# Minibinder design against complement C1s subcomponent-like protein

The target was the complement C1s subcomponent-like protein of Diachasmimorpha longicaudata, possibly a single domain of it.

Target sequence: MLPITPTSMFFAKFNTISLIYICFIFYDAKDVEARRQARMINGEDALIEEFPSNVFILTVYKLNGTMNTDFCSGSLITPTHVLTAAHCTVFYKKTFMAFPYYWLPQNIFVRAGVATVFLRGNDYTVKRIYRHERWNVQKELTPSSSNDIAILELNKVVELGPTQQIIKLPCTSPEFDAEGILLGAGPTSSDPNTLGTMKKATFKVVPCTNWFQFNRICVRSETVNSTPGDSGSAFIFKDRLAGIISSKPKKRDYLILTDVFTYFNWIVNIVGMPEEFADQPWMSECQVGLQGYRIGSRT

Starting binder: MHEKFLAVLRNVLSKLKDEEDRKFLERTIAKVEAMGDNLTKEDASNIENEVMLAVEDDLTDEQYDEIEAQFGEVLRS

Modelled complex:
Amino acid sequence: MLPITPTSMFFAKFNTISLIYICFIFYDAKDVEARRQARMINGEDALIEEFPSNVFILTVYKLNGTMNTDFCSGSLITPTHVLTAAHCTVFYKKTFMAFPYYWLPQNIFVRAGVATVFLRGNDYTVKRIYRHERWNVQKELTPSSSNDIAILELNKVVELGPTQQIIKLPCTSPEFDAEGILLGAGPTSSDPNTLGTMKKATFKVVPCTNWFQFNRICVRSETVNSTPGDSGSAFIFKDRLAGIISSKPKKRDYLILTDVFTYFNWIVNIVGMPEEFADQPWMSECQVGLQGYRIGSRT
Amino acid sequence: MHEKFLAVLRNVLSKLKDEEDRKFLERTIAKVEAMGDNLTKEDASNIENEVMLAVEDDLTDEQYDEIEAQFGEVLRS
């Protein structure tokens, strides 16, 4: 019974609503409910109440007549904005495609309030996608790791609460040997049933291969094997969003993250300056070495 | 720095056997040639990162380590 491949993709004439309906047709109601309960209720890895800023980013598309769904993770940084990896906003398939396909807002849905992507949460449609202007795909079907950052603007305000909450932007890049919590929803190497369930682990900041790490943070765990497919997931340091999972070199034991702090100005030019920085002089360091804070001016 | 960086990219190309990886390196080399003296350390670091991620399956561990060290030497100079 598990895992049941969602062969409902053969009903490619249906839109996003049809995808949800098709999943119910091919899944036993008890089977779907059991999977939801095991991932949401048990809380064996990470509870959504521990990391209520975590969201799932779902993309729906048609390939060769079959409807498909992929997902990434992201972080709620304002009641209407999600921060994620830019490569989560494009389509990558190794078959037949010469160019990446940039998703339109209508292809992307954000699911909040749940620790498991396959269960119903609070779903939000996307109004606008802001990809970093210098992000591009350098190789066919290989995402760029440079400037791998994007913001999704939602059509509706997220109702904040215990299962849906914003995460603060970083005040600094973490130092080497700093420890933080890495979130992930990818497979855990051996059990495909853990795909799409939020997990957590402590990771340490380490040097990347070259000393010139421009806009990147490298992290590793001595005890946890990270997996591909955690794209867009948060690295949390001192309760702030310090990094976004971007890539994993196969020949190295570390993950490459986007260093969120180095994009602070890019973020605030899109979403506005967080209120915590408007009135608090001791927060001036988060404004990149400027003297004190500025009121009414943002560059 | 530009000539040394190109020399490392050409060395990477010489080790690749996969046709798509070779095409990627050829396009990357052409891009870097066109940049000339405008190639910054940030540009070079970003290009190295993307190259090494893209072609890692077509390199042995020893080749990967050697190439990584060559890029490091160029970027530190």

All structures and binding changes below came from computational prediction, and none was measured.

## Helix 3 and the facing target loops

Trial 1 introduced L53Y, and predicted affinity fell relative to the reference (the best design so far, here the starting binder). The binder's Leu53 had rested against target Ser247 and Pro249. Tyrosine kept these contacts and also reached Thr142, but its larger, more polar ring may have fitted less well. Leucine stayed.

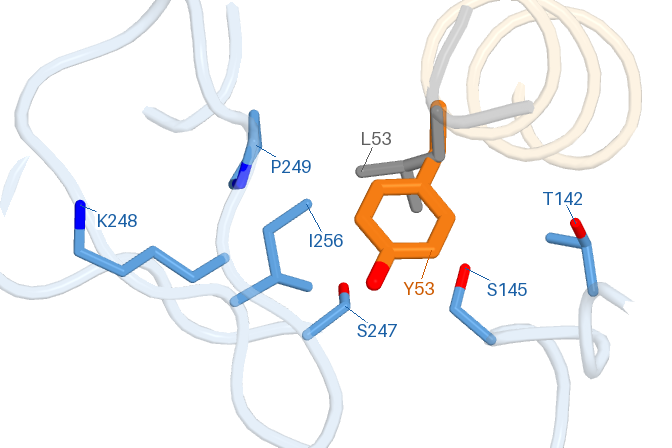
L53Y near target Thr142, Ser247 and Pro249, with the old side chain gray, the new one orange and target residues blue. Dashes in these pictures mark polar contacts in a single prediction; some don't hold up in repeat predictions, and the text doesn't count them.

With E50D in place in trial 2, predicted binding was stronger, and this variant became the reference. Like glutamate, aspartate hydrogen-bonded to target Ser144 and Ser146. The binder's Asn46 gained a backbone hydrogen bond to Ser146, while its Arg76 left target Trp211. The shorter acid may have held the same partners with less flexibility to lose.

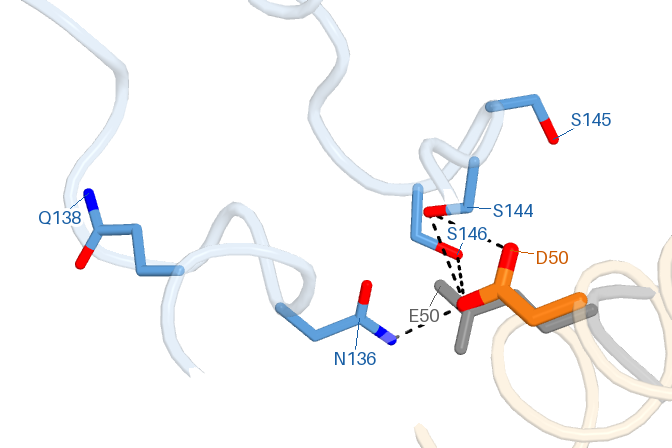
E50D beside target Ser144, Ser145 and Ser146.

The E48S variant of trial 3 showed no predicted gain or loss and was set aside. The binder's Glu48 had hydrogen-bonded to target Asn210, whereas serine only grazed Trp211. Binder Ser45 also lost its bond to target Arg216. Neither bond appeared essential.

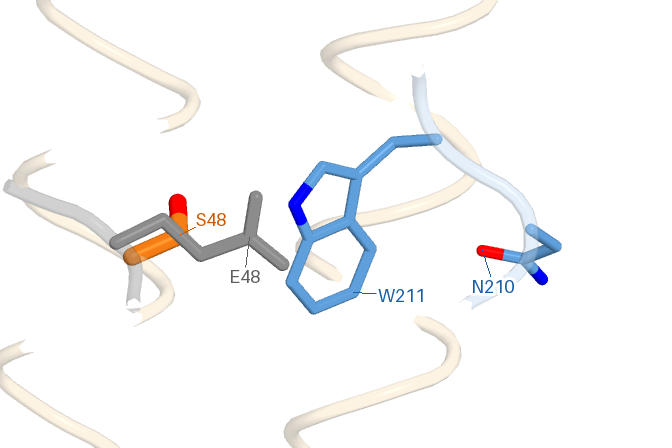
E48S beside target Asn210 and Trp211.

## Flanking helices and the binder loop

With F24Q in trial 4, the modelled complex seemed just as tightly bound, and the reference stood. Both side chains lay against target Leu141, so this helix 2 contact apparently did not require an aromatic ring. Elsewhere, binder Lys31 gained a salt bridge to target Glu140, and binder Asp50 lost its bond to Ser146.

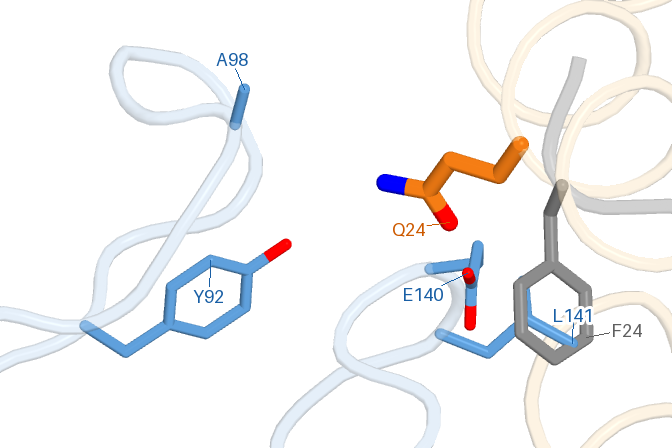
F24Q near target Glu140 and Leu141.

Built into the reference in trial 5, L59K loosened predicted binding and was dropped. This binder loop residue hydrogen-bonded to target Lys251 through its backbone both before and after. Binder Phe24 and Asp50 lost contacts with target Leu141 and Ser146, respectively. Added positive charge near a lysine-rich loop may have been unfavorable, though the local contacts offered no explanation.

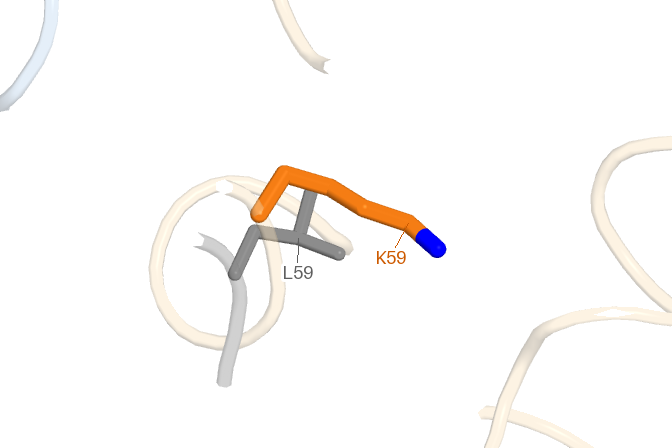
L59K, with no target residue close enough to be drawn.

When A54Q and L75Y were both present in trial 6, the binder's predicted hold was unchanged, and neither was kept. Glutamine added a hydrogen bond to target Thr142, where alanine had no lasting contact. On helix 4, tyrosine retained leucine's contact with target Phe212 and added Trp211. Losses elsewhere, including the bond from binder Glu48 to target Asn210, may have offset these gains.

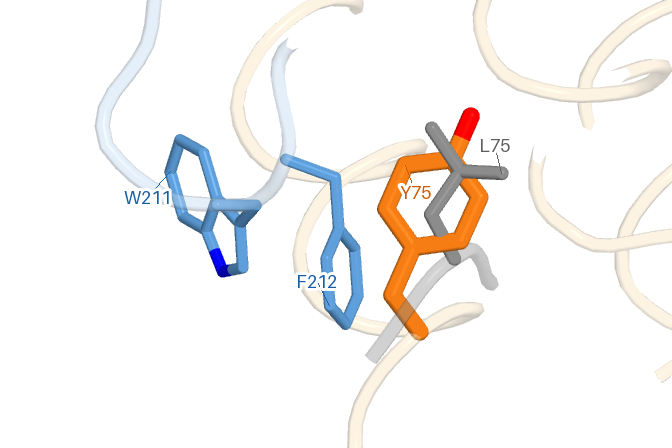
L75Y beside target Trp211 and Phe212.

## The middle of helix 3

For the N49F variant in trial 7, predicted affinity rose, making it the new reference. The binder's Asn49 had hydrogen-bonded to target Ser145 and leaned on Arg216. Phenylalanine gave up that bond and nestled among Cys208, Gln213, Arg216 and Ile256. Covering this partly nonpolar patch was probably worth more than the hydrogen bond. Binder Asp21 also gained a salt bridge to target Lys139.

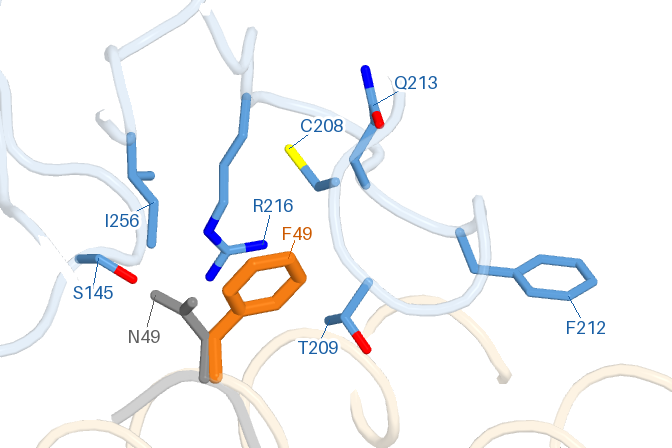
N49F among target Cys208, Gln213, Arg216 and Ile256.

With N46D in place in trial 8, predicted binding about matched the reference, so binder Asn46 stayed. Aspartate kept the contact with target Ser146 and turned the hydrogen bond with Arg216 into a salt bridge. The cost of stripping water from a charged group may have cancelled the added attraction.

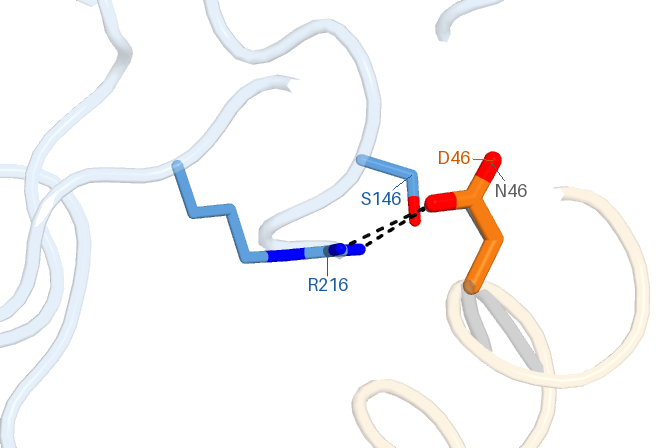
N46D beside target Ser146 and Arg216.

Trial 9 paired D50N with A54T, and the variant was dropped for weaker predicted binding. The binder's Asp50 had hydrogen-bonded to target Ser144 and the Ser145 backbone, but asparagine only brushed that loop. Binder Ala54 had touched target Thr142 and made a backbone bond to Lys139, whereas threonine's backbone bonded to Lys94. Binder Asp21 also switched from Lys139 to Lys94, suggesting a local rearrangement that could not be pinned on either swap.

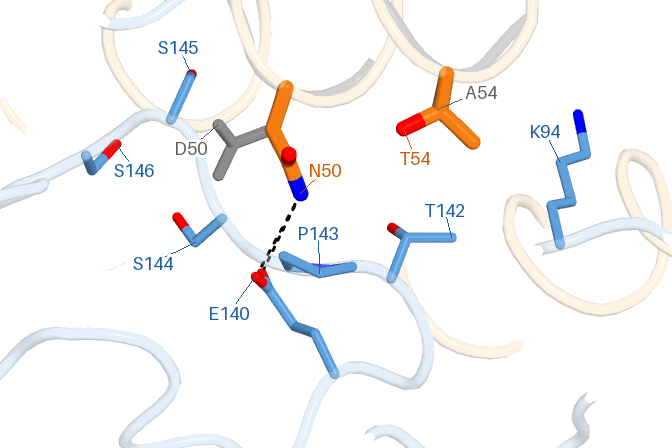
D50N and A54T near target Lys94, Thr142, Ser144 and Ser145.

## Helix 2 and the target's basic loop

With R27K in trial 10, the modelled complex seemed as tightly bound as before, and the reference was retained. The binder's Arg27 had only skimmed target Gln138, and lysine found no stable partner. A swap that conserved charge at the interface's edge apparently mattered little by itself.

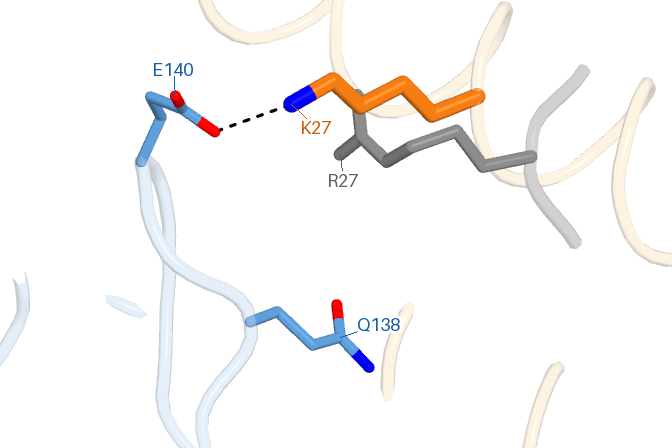
R27K near target Gln138 and Glu140.

Introduced together in trial 11, E56D and Y64F weakened predicted binding and were discarded. Aspartate kept glutamate's hydrogen bond to the target's Lys250 backbone but traded contact with Pro249 for Lys251. Phenylalanine lay against target Lys251 and Arg252 as tyrosine had. Either the shorter acid or the missing hydroxyl could have been responsible.

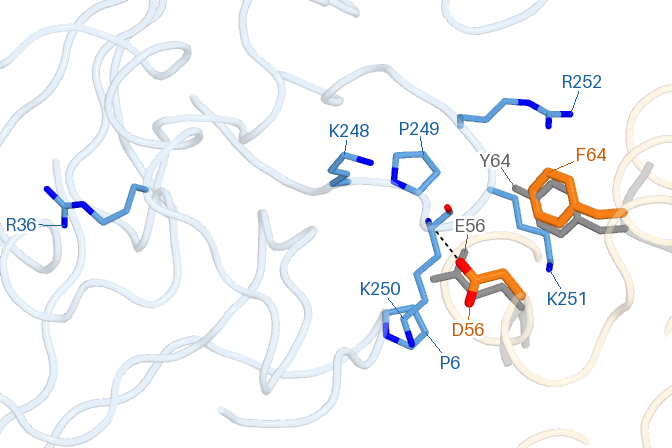
E56D and Y64F along target Pro249, Lys250, Lys251 and Arg252.

With R27V and D57E present in trial 12, the binder's predicted grip held steady, and neither was adopted. Valine lacked even arginine's faint contact with target Gln138. Glutamate preserved aspartate's salt bridge to target Lys250 but lost the one to Arg35, which therefore seemed dispensable.

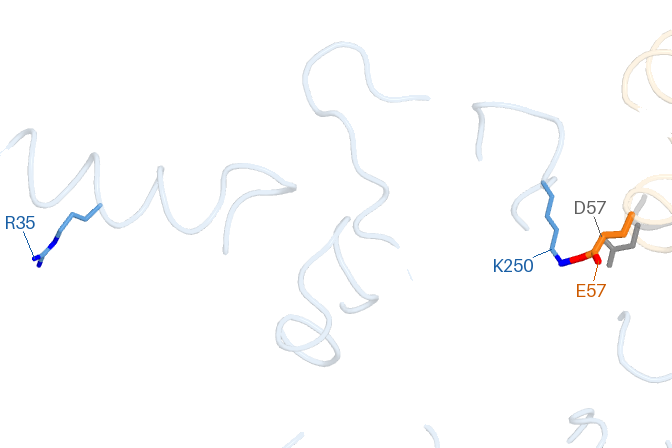
D57E near target Arg35 and Lys250.

## Around target Trp211 and Phe214

For the R27K and E48S variant in trial 13, predicted affinity rose, and it became the reference. Binder Lys27 again had no lasting contact. Serine gave up glutamate's bond to target Asn210 and settled against Trp211. That tryptophan also gained a hydrogen bond from binder Ser45 and contacts with binder Phe71 and Leu75, which both lay on helix 4.

The smaller side chain plausibly made room for the ring. Each swap had been neutral alone, but E48S was tested before binder Phe49 arrived, so the gain may have depended on that neighbor, on Lys27 or on both.

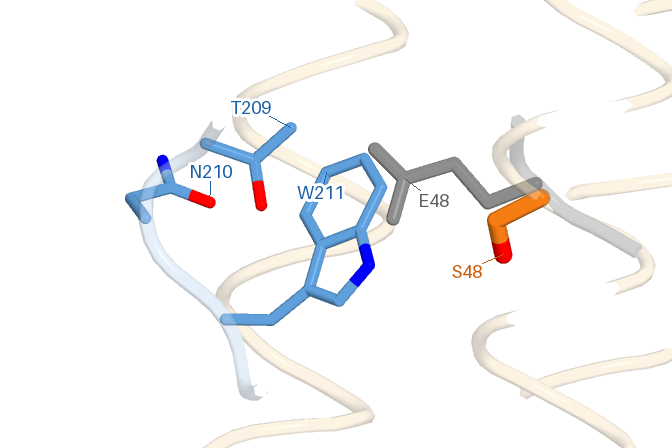
E48S beside target Thr209, Asn210 and Trp211.

With E42Q and D57N in place in trial 14, predicted binding was about the same, and the reference stood. Glutamine reproduced glutamate's contact with target Phe214 and hydrogen bond to Asn215. Asparagine lost aspartate's salt bridge and only grazed target Lys250. Neither negative charge appeared necessary.

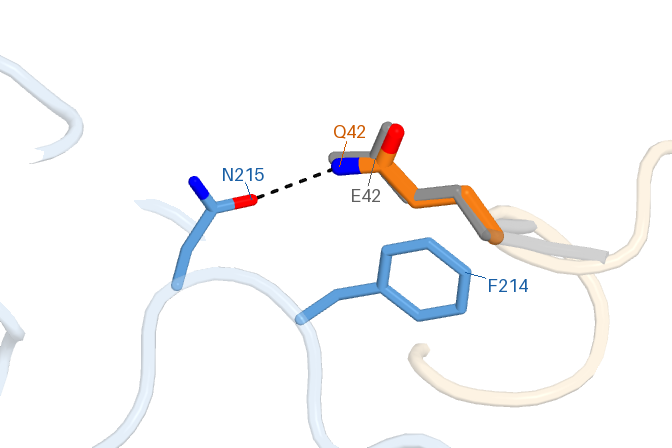
E42Q beside target Phe214 and Asn215.

Trial 15 combined S45M with L59D, and the variant was dropped for far weaker predicted binding. The binder's Ser45 had hydrogen-bonded to target Trp211 and the Phe212 backbone. Methionine lost these bonds and pressed against Phe212 and Phe214, while binder Lys41, Glu42 and Phe49 lost neighboring contacts. Aspartate kept leucine's backbone bond to target Lys251.

Methionine may have crowded the site, but the swaps were not separated. Since both lysine and aspartate at binder position 59 accompanied losses, removing leucine may have mattered more than the sign of the charge.

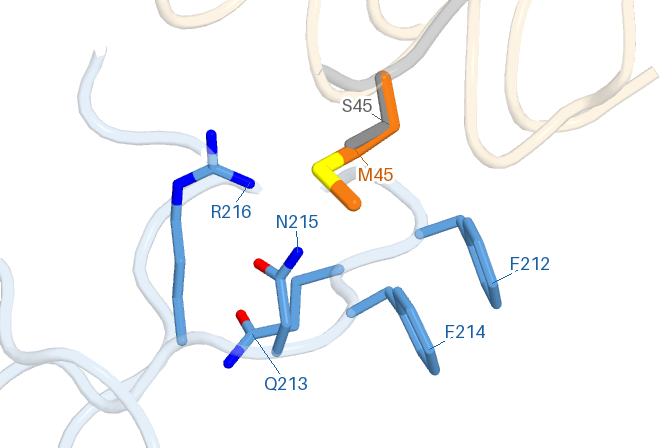
S45M near target Phe212, Phe214 and Asn215, with the old binder laid onto the new pose.

## The whole interface

The best design came from trial 13 and carried R27K, E48S, N49F and E50D. Its interface was modelled with confidence, and its predicted binding was far stronger than the starting binder's.

Final binder: MHEKFLAVLRNVLSKLKDEEDRKFLEKTIAKVEAMGDNLTKEDASNISFDVMLAVEDDLTDEQYDEIEAQFGEVLRS

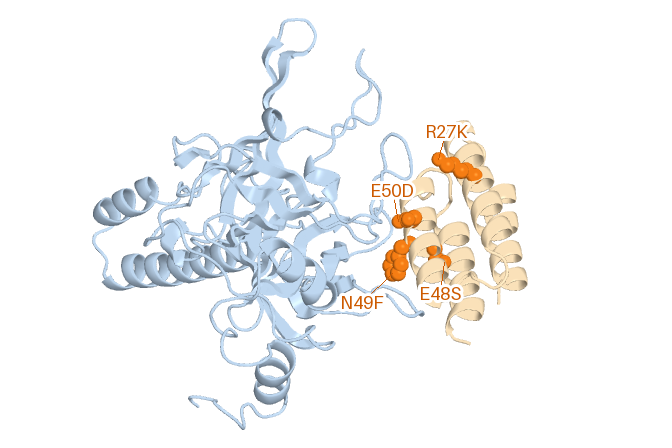
The final complex, with the target pale blue, the binder pale orange and side chains differing from the start as orange spheres.

## What the target wants

The predictions favored an interface centered on binder helix 3, with an aromatic ring at position 49 against target Cys208, Gln213, Arg216 and Ile256. They preferred a short acid at 50 facing target Ser144, and leucine over tyrosine at 53. In the final setting, small polar serines at 45 and 48 suited target Trp211, alongside the binder's nonpolar Phe71 and Leu75.

The target's basic loop, Lys250 to Arg252, was met by binder Glu56, Asp57, Asp61, Tyr64, Asp65 and Glu68, though the charge at 57 seemed optional. Binder positions 24, 27, 42 and 46 tolerated the swaps tried.

The predictions argued against extra bulk at binder position 53 and a charged replacement for Leu59. Methionine at 45, asparagine at 50, threonine at 54, aspartate at 56 and phenylalanine at 64 were also suspect, although each was tested only as part of a pair.